Mutations in a nanobody designed against a CRP/FNR family regulator

The target was a CRP/FNR family transcriptional regulator from Bacillaceae.

Target sequence: MCFRICSVGEIIGELTLFTNEPKYLLTAKVIEDGEVAVIKKDYLEEQLLLNPTLTFEYMQWLSNHARRTQTKFRDLILHGKKGALYSTLIRMCNSYGIRLKNGSILIDLPLKNQDLANFCGTTRESVNRMLNSLKQNGVISVSKGKITIHDLDYLKKEVQCDNCPVEICRIE

Starting nanobody (binder), numbered sequentially along the chain: DVQLQESGGGLVQAGGSLRLSCAASGSILSFPLVGWWRQAPGKEREFVARILKSGKIDLADSVKGRFTISIDSAENTLALQMNRLKPEDTAVYYCFAFNGDDYWGQGTQVTVSS

The two are predicted to dock like this:
């Protein structure tokens, strides 16, 4: 099961800061080749203690990510596997979506159906069936391994996603 | 390859009506998205109306209440009914279809005189 997809400017391993007996509880997997900056825990803790402005920005970032996690968990529980997939697609539109001239949204992220299944807590075969249903209904198209969303409101109706702030309704 | 051919354009007085039609070389119902865009002289091509395979219709705010988009499955055509036309509706109107690639017609001129 996947909790986040991270790109430039995102932080992982942050939940070990200021804790007794810090231990990584999650695995990170590379989706695309790239580079990461590594910051030692002790150094970052010292900088946060010495710089109140940086600490405030970190607390705001942490608060937003806690809210993203809570709403992702809510979406996975309340709406079944179909609602979980639709919520995931909506969040990917907000994080990686490009508005096309035809009014549709291209999710500019190469994802396999197994990756989507891991986000939704279901099987690749179940994701395939749901995506094929969405394609047949004209809600989405798939080309060159990327999903284009034609009818975002169709997806939002299933998950009742009317009041979620765009900064929280994301996949990061 | 998909070919799209528009018809029904012309000159009309302000307040008048026109009906545009678009014929497709393949089944129009097979496209996830079909619609109409327009381009006035010296301006970028802009969205007018689209209809999704799901049946959902989206209209530009500037044409809501005046334009109606529909598919005639028996004739295999996409139609745009334009009512209460205004001079600012003057443009070349393009039929559009999407199935992973963009397909455009050659355009039909609509001119609305004041």
């Amino acid at each position: 099961m996947c909790f986040r997809i991270c790109s430039v400017g995102e932080i992982i391993g942050e939940l070990t800061l200021f804790t007794n007996e810090p231990k990584y509880l999650l695995t990170a997997k590379v989706i695309e080749d790239g580079e990461v900056a590594v910051i030692k825990k002790d150094y970052l803790e010292e900088q946060l203690l010495l710089n109140p402005t940086l600490t405030f920005e970190y607390m705001q970032w942490l608060s937003n990510h806690a809210r993203r996690t809570q709403t992702k968990f809510r979406d996975l529980i309340l709406h079944g596997k179909k609602g979980a997939l639709y919520s995931t697609l909506i969040r990917m539109c907000n994080s990686y979506g490009i508005r096309l001239k035809n009014g549709s949204i291209l999710i500019d992220l190469p994802l396999k159906n197994q990756d989507l299944a891991n986000f939704c807590g279901t099987t690749r075969e179940s994701v395939n069936r749901m995506l094929n249903s969405l394609k047949q209904n004209g809600v989405i198209s798939v080309s060159k391994g990327k999903i284009t969303i034609h009818d975002l409101d169709y997806l939002k109706k299933e998950v009742q996603c009317d009041n979620c702030p765009v900064e929280i309704c994301r996949i990061e | 390859d998909v070919q799209l051919q528009e018809s029904g354009g012309g000159l009309v007085q302000a307040g008048g009506s026109l009906r545009l039609s678009c014929a497709a070389s393949g089944s129009i119902l097979s496209f996830p998205l079909v619609g109409w865009w327009r381009q006035a002289p010296g301006k970028e091509r802009e969205f007018v109306a689209r209809i999704l395979k799901s049946g959902k219709i989206d209209l530009a705010d500037s044409v809501k209440g005046r334009f109606t988009i529909s598919i005639d499955s028996a004739e295999n055509t996409l139609a745009l009914q334009m009512n209460r036309l205004k001079p600012e509706d003057t443009a070349v109107y393009y039929c559009f279809a999407f199935n992973g690639d963009d397909y455009w017609g050659q355009g039909t001129q609509v001119t609305v005189s004041s």

All structures and outcomes were computed predictions, and none was confirmed by experiment.

Trial 1. Binder Leu52 to Ile and Lys56 to Arg, both in CDR2, gave a predicted result that was, in a word, better. Ile52 kept leucine's packing on target His150 but not on Asp151. Arg56 retained lysine's salt bridges to target Asp151 and Asp153 and added packing on Asp151. Binder Ser54 also came to rest against Asp151, and binder Arg50 gained a hydrogen bond to the target Gly103 backbone. Neither mutation could be credited alone, and both were carried forward.

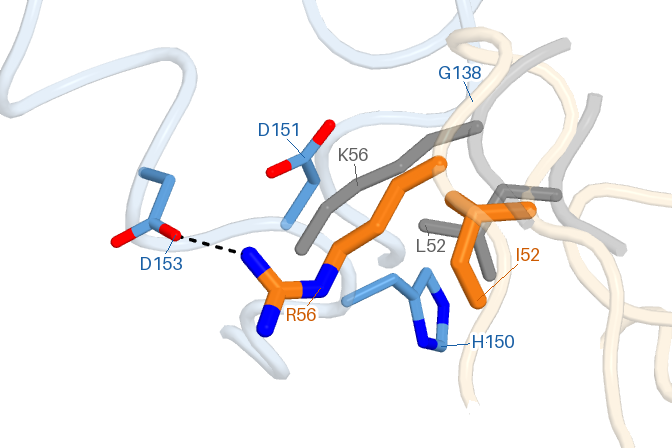
Leu52 to Ile and Lys56 to Arg near target Gly138, His150, Asp151 and Asp153, with old side chains gray, new ones orange and target residues blue. Dashes in these pictures mark polar contacts in a single prediction; the text goes by what most predictions agree on, which may be fewer bonds.

Trial 2. After Ser54 to Gly in CDR2, predicted binding was greatly reduced. Serine had made a backbone-to-backbone hydrogen bond with target Asn137, and had both hydrogen-bonded to and packed on Asp151. The variant could not be placed reliably on the target, perhaps because glycine removed the hydroxyl and loosened the loop.

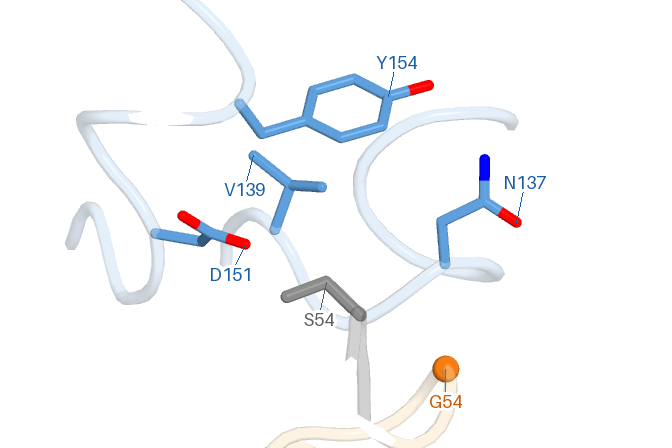
Ser54 to Gly near target Asn137, Val139, Asp151 and Tyr154.

Trial 3. Arg50 to Thr in CDR2, with Phe98 to Thr in CDR3, left the best design so far as much the better predicted binder. Arg50 had hydrogen-bonded to target Ser104 and the backbones of Asn102, Gly103 and His150, while Phe98 had packed on His150. No dependable complex emerged. Threonine was probably too short for either role, although the two effects were not separated.

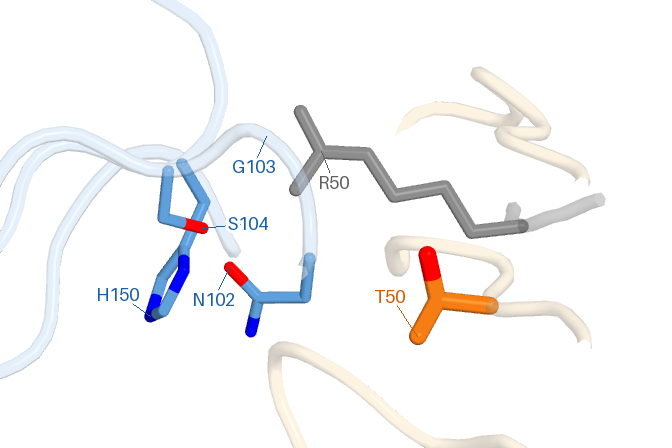
Arg50 to Thr near target Asn102, Gly103, Ser104 and His150.

Trial 4. The variant combining Ser54 to Trp and Phe98 to Tyr was severely impaired in predicted binding, and its position on the target was uncertain. Tryptophan may have been too bulky for serine's place beside target Asn137 and Asp151, while tyrosine added a hydroxyl to the ring that had lain against His150. Either could have been responsible.

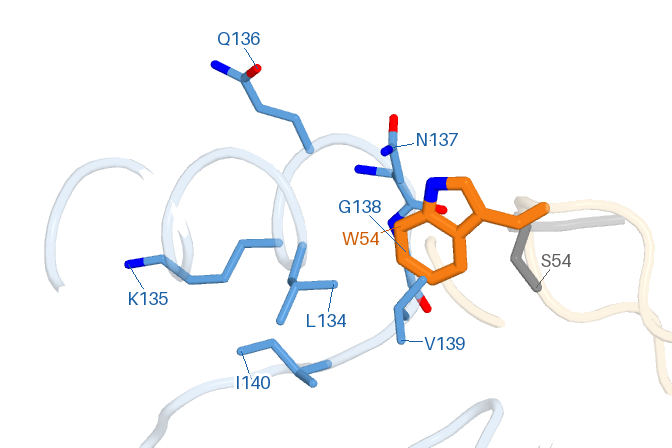
Ser54 to Trp, overlaid on the earlier design's pose, near target Leu134 through Ile140.

Trial 5. For Pro32 to Glu in CDR1, the prediction was simply worse. Proline had only grazed target Gly138, Ser141 and His150. Glutamate packed on His150, and binder Ile52 reached Asp151, but binder Arg50 lost its bond to Gly103 and Ser54 its packing on Asp151. The new charge formed no salt bridge and may have been a poor fit here.

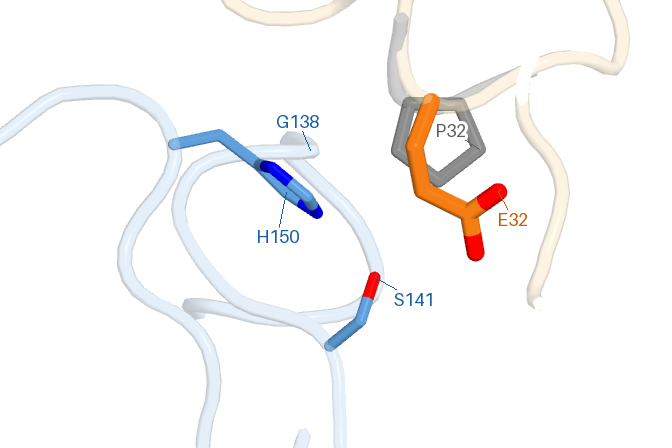
Pro32 to Glu near target Gly138, Ser141 and His150.

Trial 6. Modelled binding after Arg50 to Gly fell sharply, and no credible complex was found. This single mutation removed the side chain that had linked target Asn102, Gly103, Ser104 and His150. Arginine's reach and multiple hydrogen-bond donors therefore appeared central to the interface.

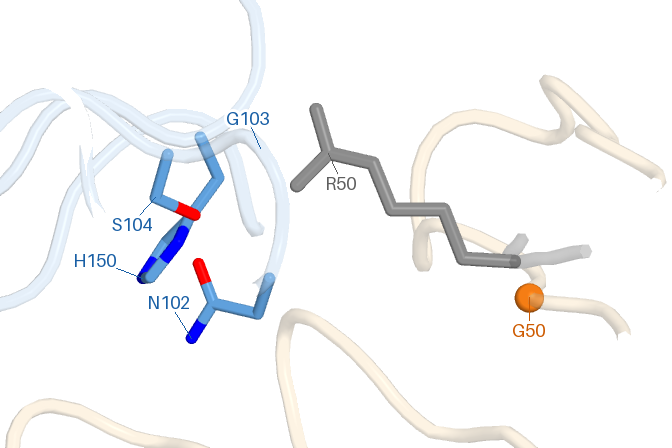
Arg50 to Gly near target Asn102, Gly103, Ser104 and His150.

Trial 7. With Ser54 to Asp, the best design so far remained the stronger predicted binder by a wide margin. The variant had no well-defined placement. Aspartate put a negative charge where serine had hydrogen-bonded to target Asp151, plausibly causing repulsion. Together with the glycine and tryptophan variants, this suggested a need for a small, neutral hydrogen-bond donor.

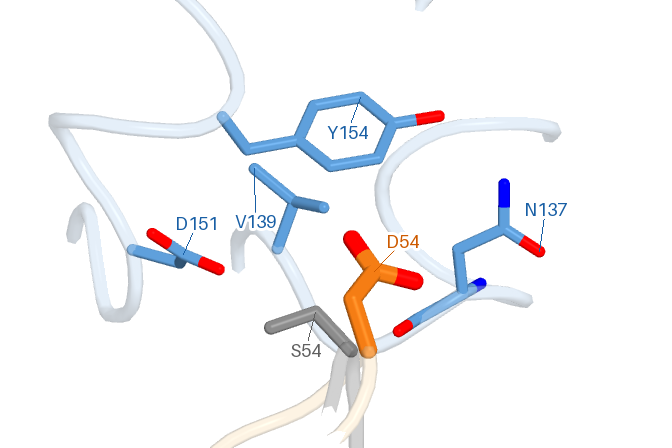
Ser54 to Asp, overlaid on the earlier design's pose, near target Asn137, Val139, Asp151 and Tyr154.

Trial 8. In binding terms, the Pro32 to Met variant was predicted to be improved. Methionine packed on target Lys135 and Gly138, where proline had made only glancing contacts. Binder Leu33 shifted from target Asn102 to His150, framework Phe47 replaced Trp37 against Asn102, and Ile52 gained Gly138, while Arg50 lost its bond to Gly103. A flexible, uncharged side chain apparently suited this surface better than proline or glutamate. Met32 was carried forward.

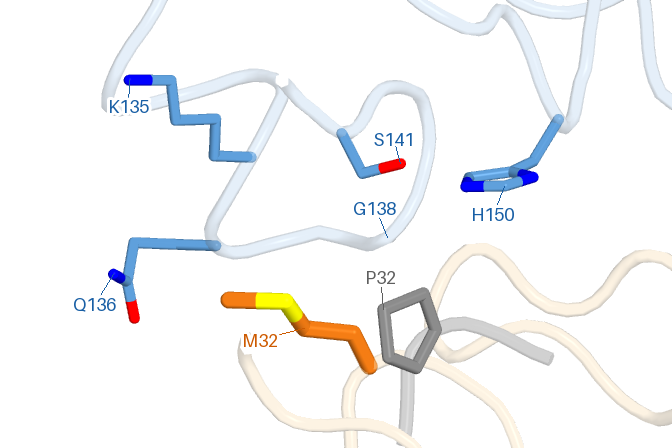
Pro32 to Met near target Lys135, Gln136, Gly138, Ser141 and His150.

Trial 9. The predicted verdict on Ile52 to Pro was far worse. Isoleucine had packed on target Gly138 and His150, and the variant could not be positioned with confidence. Proline, which restricts the backbone and lacks an amide hydrogen, may have distorted CDR2 in a way that leucine and isoleucine did not.

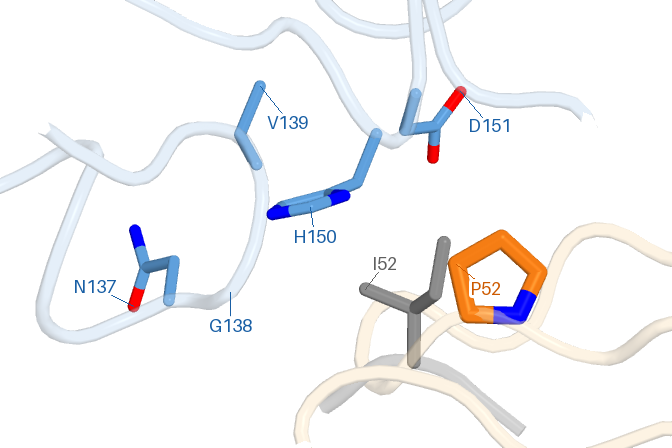
Ile52 to Pro near target Asn137, Gly138, Val139, His150 and Asp151.

Trial 10. Following Arg50 to Asn and Asp58 to Arg, both in CDR2, expected binding was much reduced, with no reliable bound arrangement. Asparagine probably could not span arginine's partners, target Asn102, Ser104 and His150. Asp58 had only brushed Asn102 and His150, and the effect of reversing its charge was not isolated.

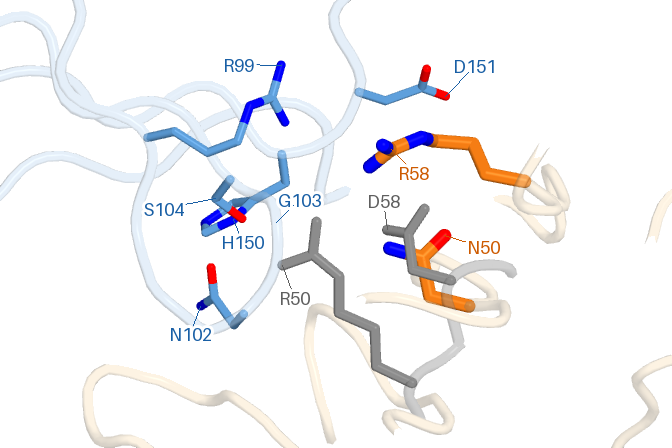
Arg50 to Asn and Asp58 to Arg near target Arg99, Asn102, Gly103, Ser104, His150 and Asp151.

Trial 11. Phe98 to Tyr alone was predicted to bind far less well than the best design so far. Phenylalanine had by then been packing on target Ser141, whereas tyrosine lay on His150. Binder Leu33 and Trp37 returned to target Asn102 and Arg50 packed on Gly103, while Met32 lost Gly138, Leu33 lost His150 and Phe47 lost Asn102. The added hydroxyl seemed to undo much of the rearrangement that had accompanied Met32.

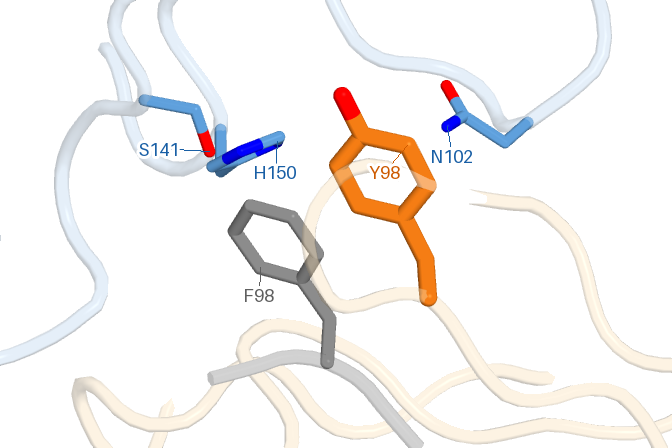
Phe98 to Tyr near target Asn102, Ser141 and His150.

Trial 12. Binding by the Leu33 to Tyr variant, mutated in CDR1, was predicted to be improved. Tyrosine preserved leucine's packing on target His150 and added a hydrogen bond to Asn102, so a ring with a polar tip apparently served both sites. Binder framework Glu44 also gained a salt bridge to target Lys101, and CDR2 Lys53 a hydrogen bond to the Gln136 backbone. Tyr33 was carried forward.

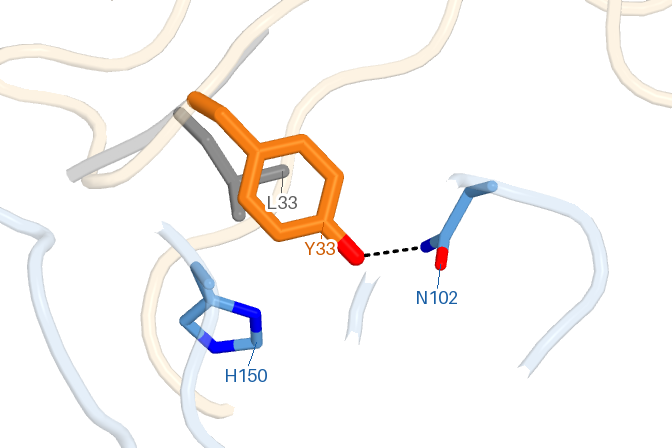
Leu33 to Tyr near target Asn102 and His150.

Trial 13. Phe98 to Asp came out, in short, far worse in the prediction. Phenylalanine's packing on target Ser141 gave way to no persistent contact, and binder Met32 lost target Lys135. As with tyrosine, the result suggested that this position favored a wholly nonpolar ring.

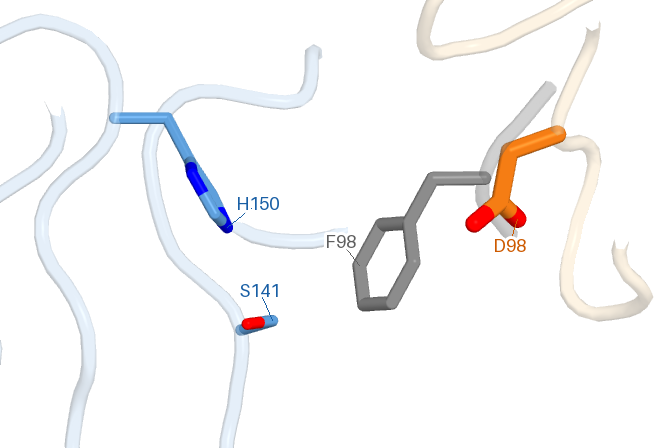
Phe98 to Asp near target Ser141 and His150.

Trial 14. After Arg50 to Tyr and Asp58 to Gln, computed binding dropped steeply, and the complex was left undetermined. Tyrosine's single hydroxyl was unlikely to replace arginine's bonds to target Asn102, Ser104 and His150. Glutamine removed a charge at the margin of the interface, and its share of the loss was unknown.

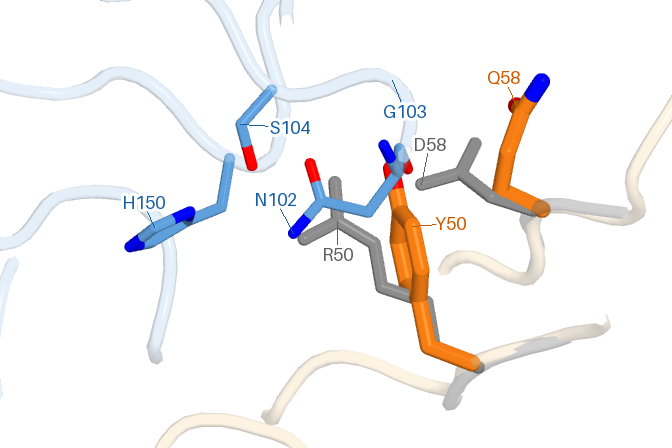
Arg50 to Tyr and Asp58 to Gln, overlaid on the earlier design's pose, near target Asn102, Gly103, Ser104 and His150.

Trial 15. Against Asp58 to Lys with Phe98 to Val, the best design so far was predicted to be much the better binder. The variant found no convincing placement. Lysine reversed a charge near target Asn102 and His150, and valine, though nonpolar, may have been too small to reach Ser141. Their contributions could not be distinguished.

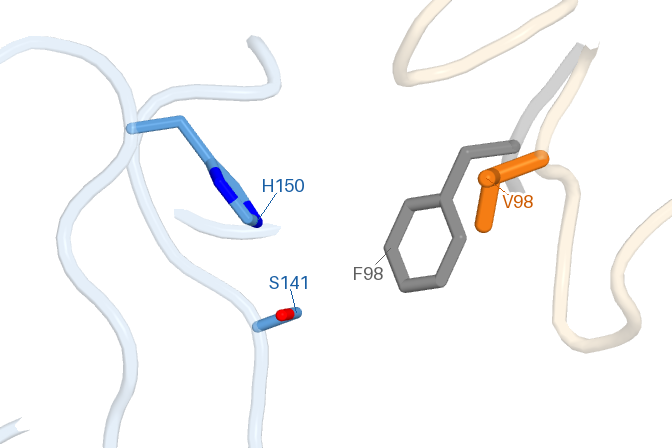
Phe98 to Val, overlaid on the earlier design's pose, near target Ser141 and His150.

Trial 16. The Asp58 to Tyr variant was heavily impaired in modelled binding and yielded no trustworthy complex. Aspartate's faint contacts with target Asn102 and His150 did not explain so large an effect. It may instead have supported the binder's own structure, perhaps by steadying Arg50.

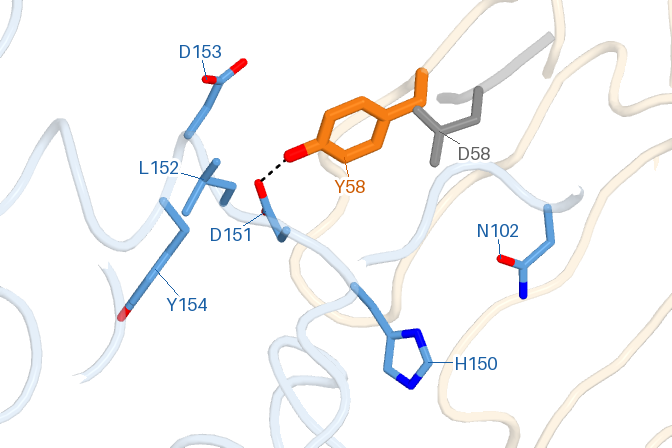
Asp58 to Tyr near target Asn102 and His150 through Tyr154.

Trial 17. For Arg56 to Ile, the predicted outcome was far worse, with no settled position on the target. Arginine had packed on target Asp151 and formed salt bridges with it and Asp153. A branched hydrocarbon offered these carboxylates no polar partner, a possible reason for the loss.

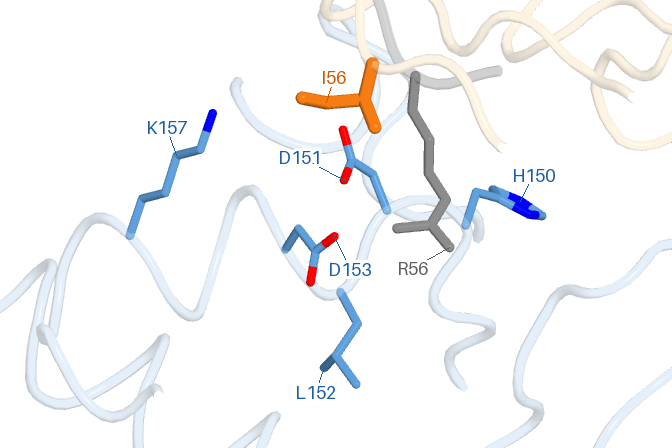
Arg56 to Ile near target His150, Asp151, Leu152, Asp153 and Lys157.

Trial 18. Predicted binding after Arg56 to His was about unchanged. Histidine kept the packing on target Asp151 but neither salt bridge, and binder Ile52 gained contact with Asp151. The salt bridges thus appeared dispensable when a polar side chain still lay against this acidic patch. Arg56 was retained.

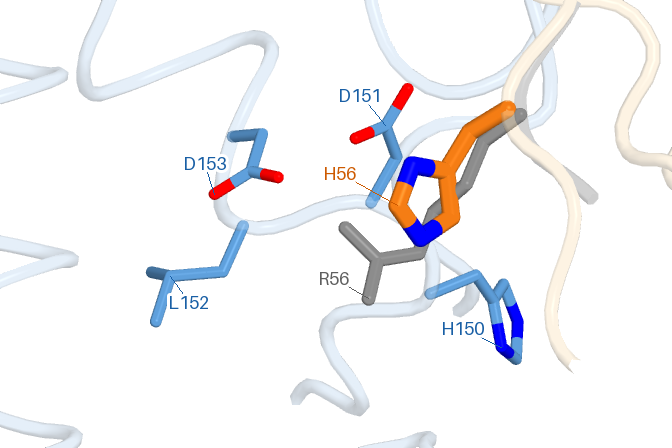
Arg56 to His near target His150, Asp151, Leu152 and Asp153.

The best design overall came from trial 12 and carried Pro32 to Met, Leu33 to Tyr, Leu52 to Ile and Lys56 to Arg. It was predicted to bind far better than the starting design, with moderate confidence in the modelled interface.

Final sequence: DVQLQESGGGLVQAGGSLRLSCAASGSILSFMYVGWWRQAPGKEREFVARIIKSGRIDLADSVKGRFTISIDSAENTLALQMNRLKPEDTAVYYCFAFNGDDYWGQGTQVTVSS

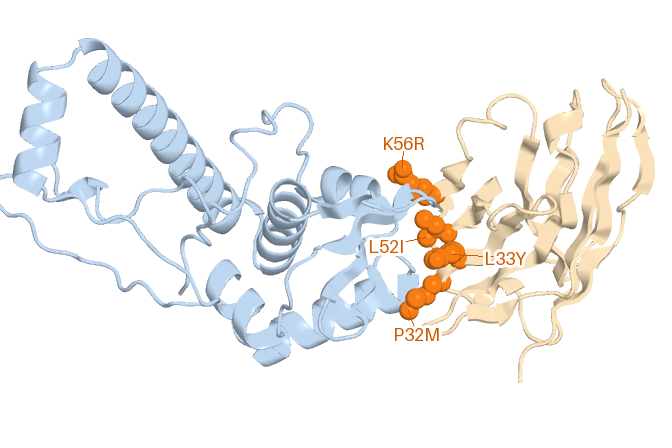
The final complex, with the target pale blue, the binder pale orange and the side chains that differ from the start as orange spheres.

The predictions favored a binder anchored by CDR2. Arg50 supplied long-reaching hydrogen-bond donors for target Asn102, Ser104 and His150, and small, neutral Ser54 bonded to Asn137 and Asp151. Position 52 suited an aliphatic side chain against target Gly138 and His150, and position 56 a basic or polar one, arginine or histidine, beside Asp151. Around this core, the models preferred flexible, uncharged Met32 on target Lys135, Gly138 and Ser141, Tyr33 bridging Asn102 and His150, and nonpolar Phe98 on Ser141. Binder Glu44 and Phe47 added contacts around target Lys101, and Lys53 with Gln136 and Asn137, although these positions were never varied. The predictions argued against replacing binder Arg50, Ser54, Asp58 or Phe98, and against glutamate at 32, proline at 52 or isoleucine at 56.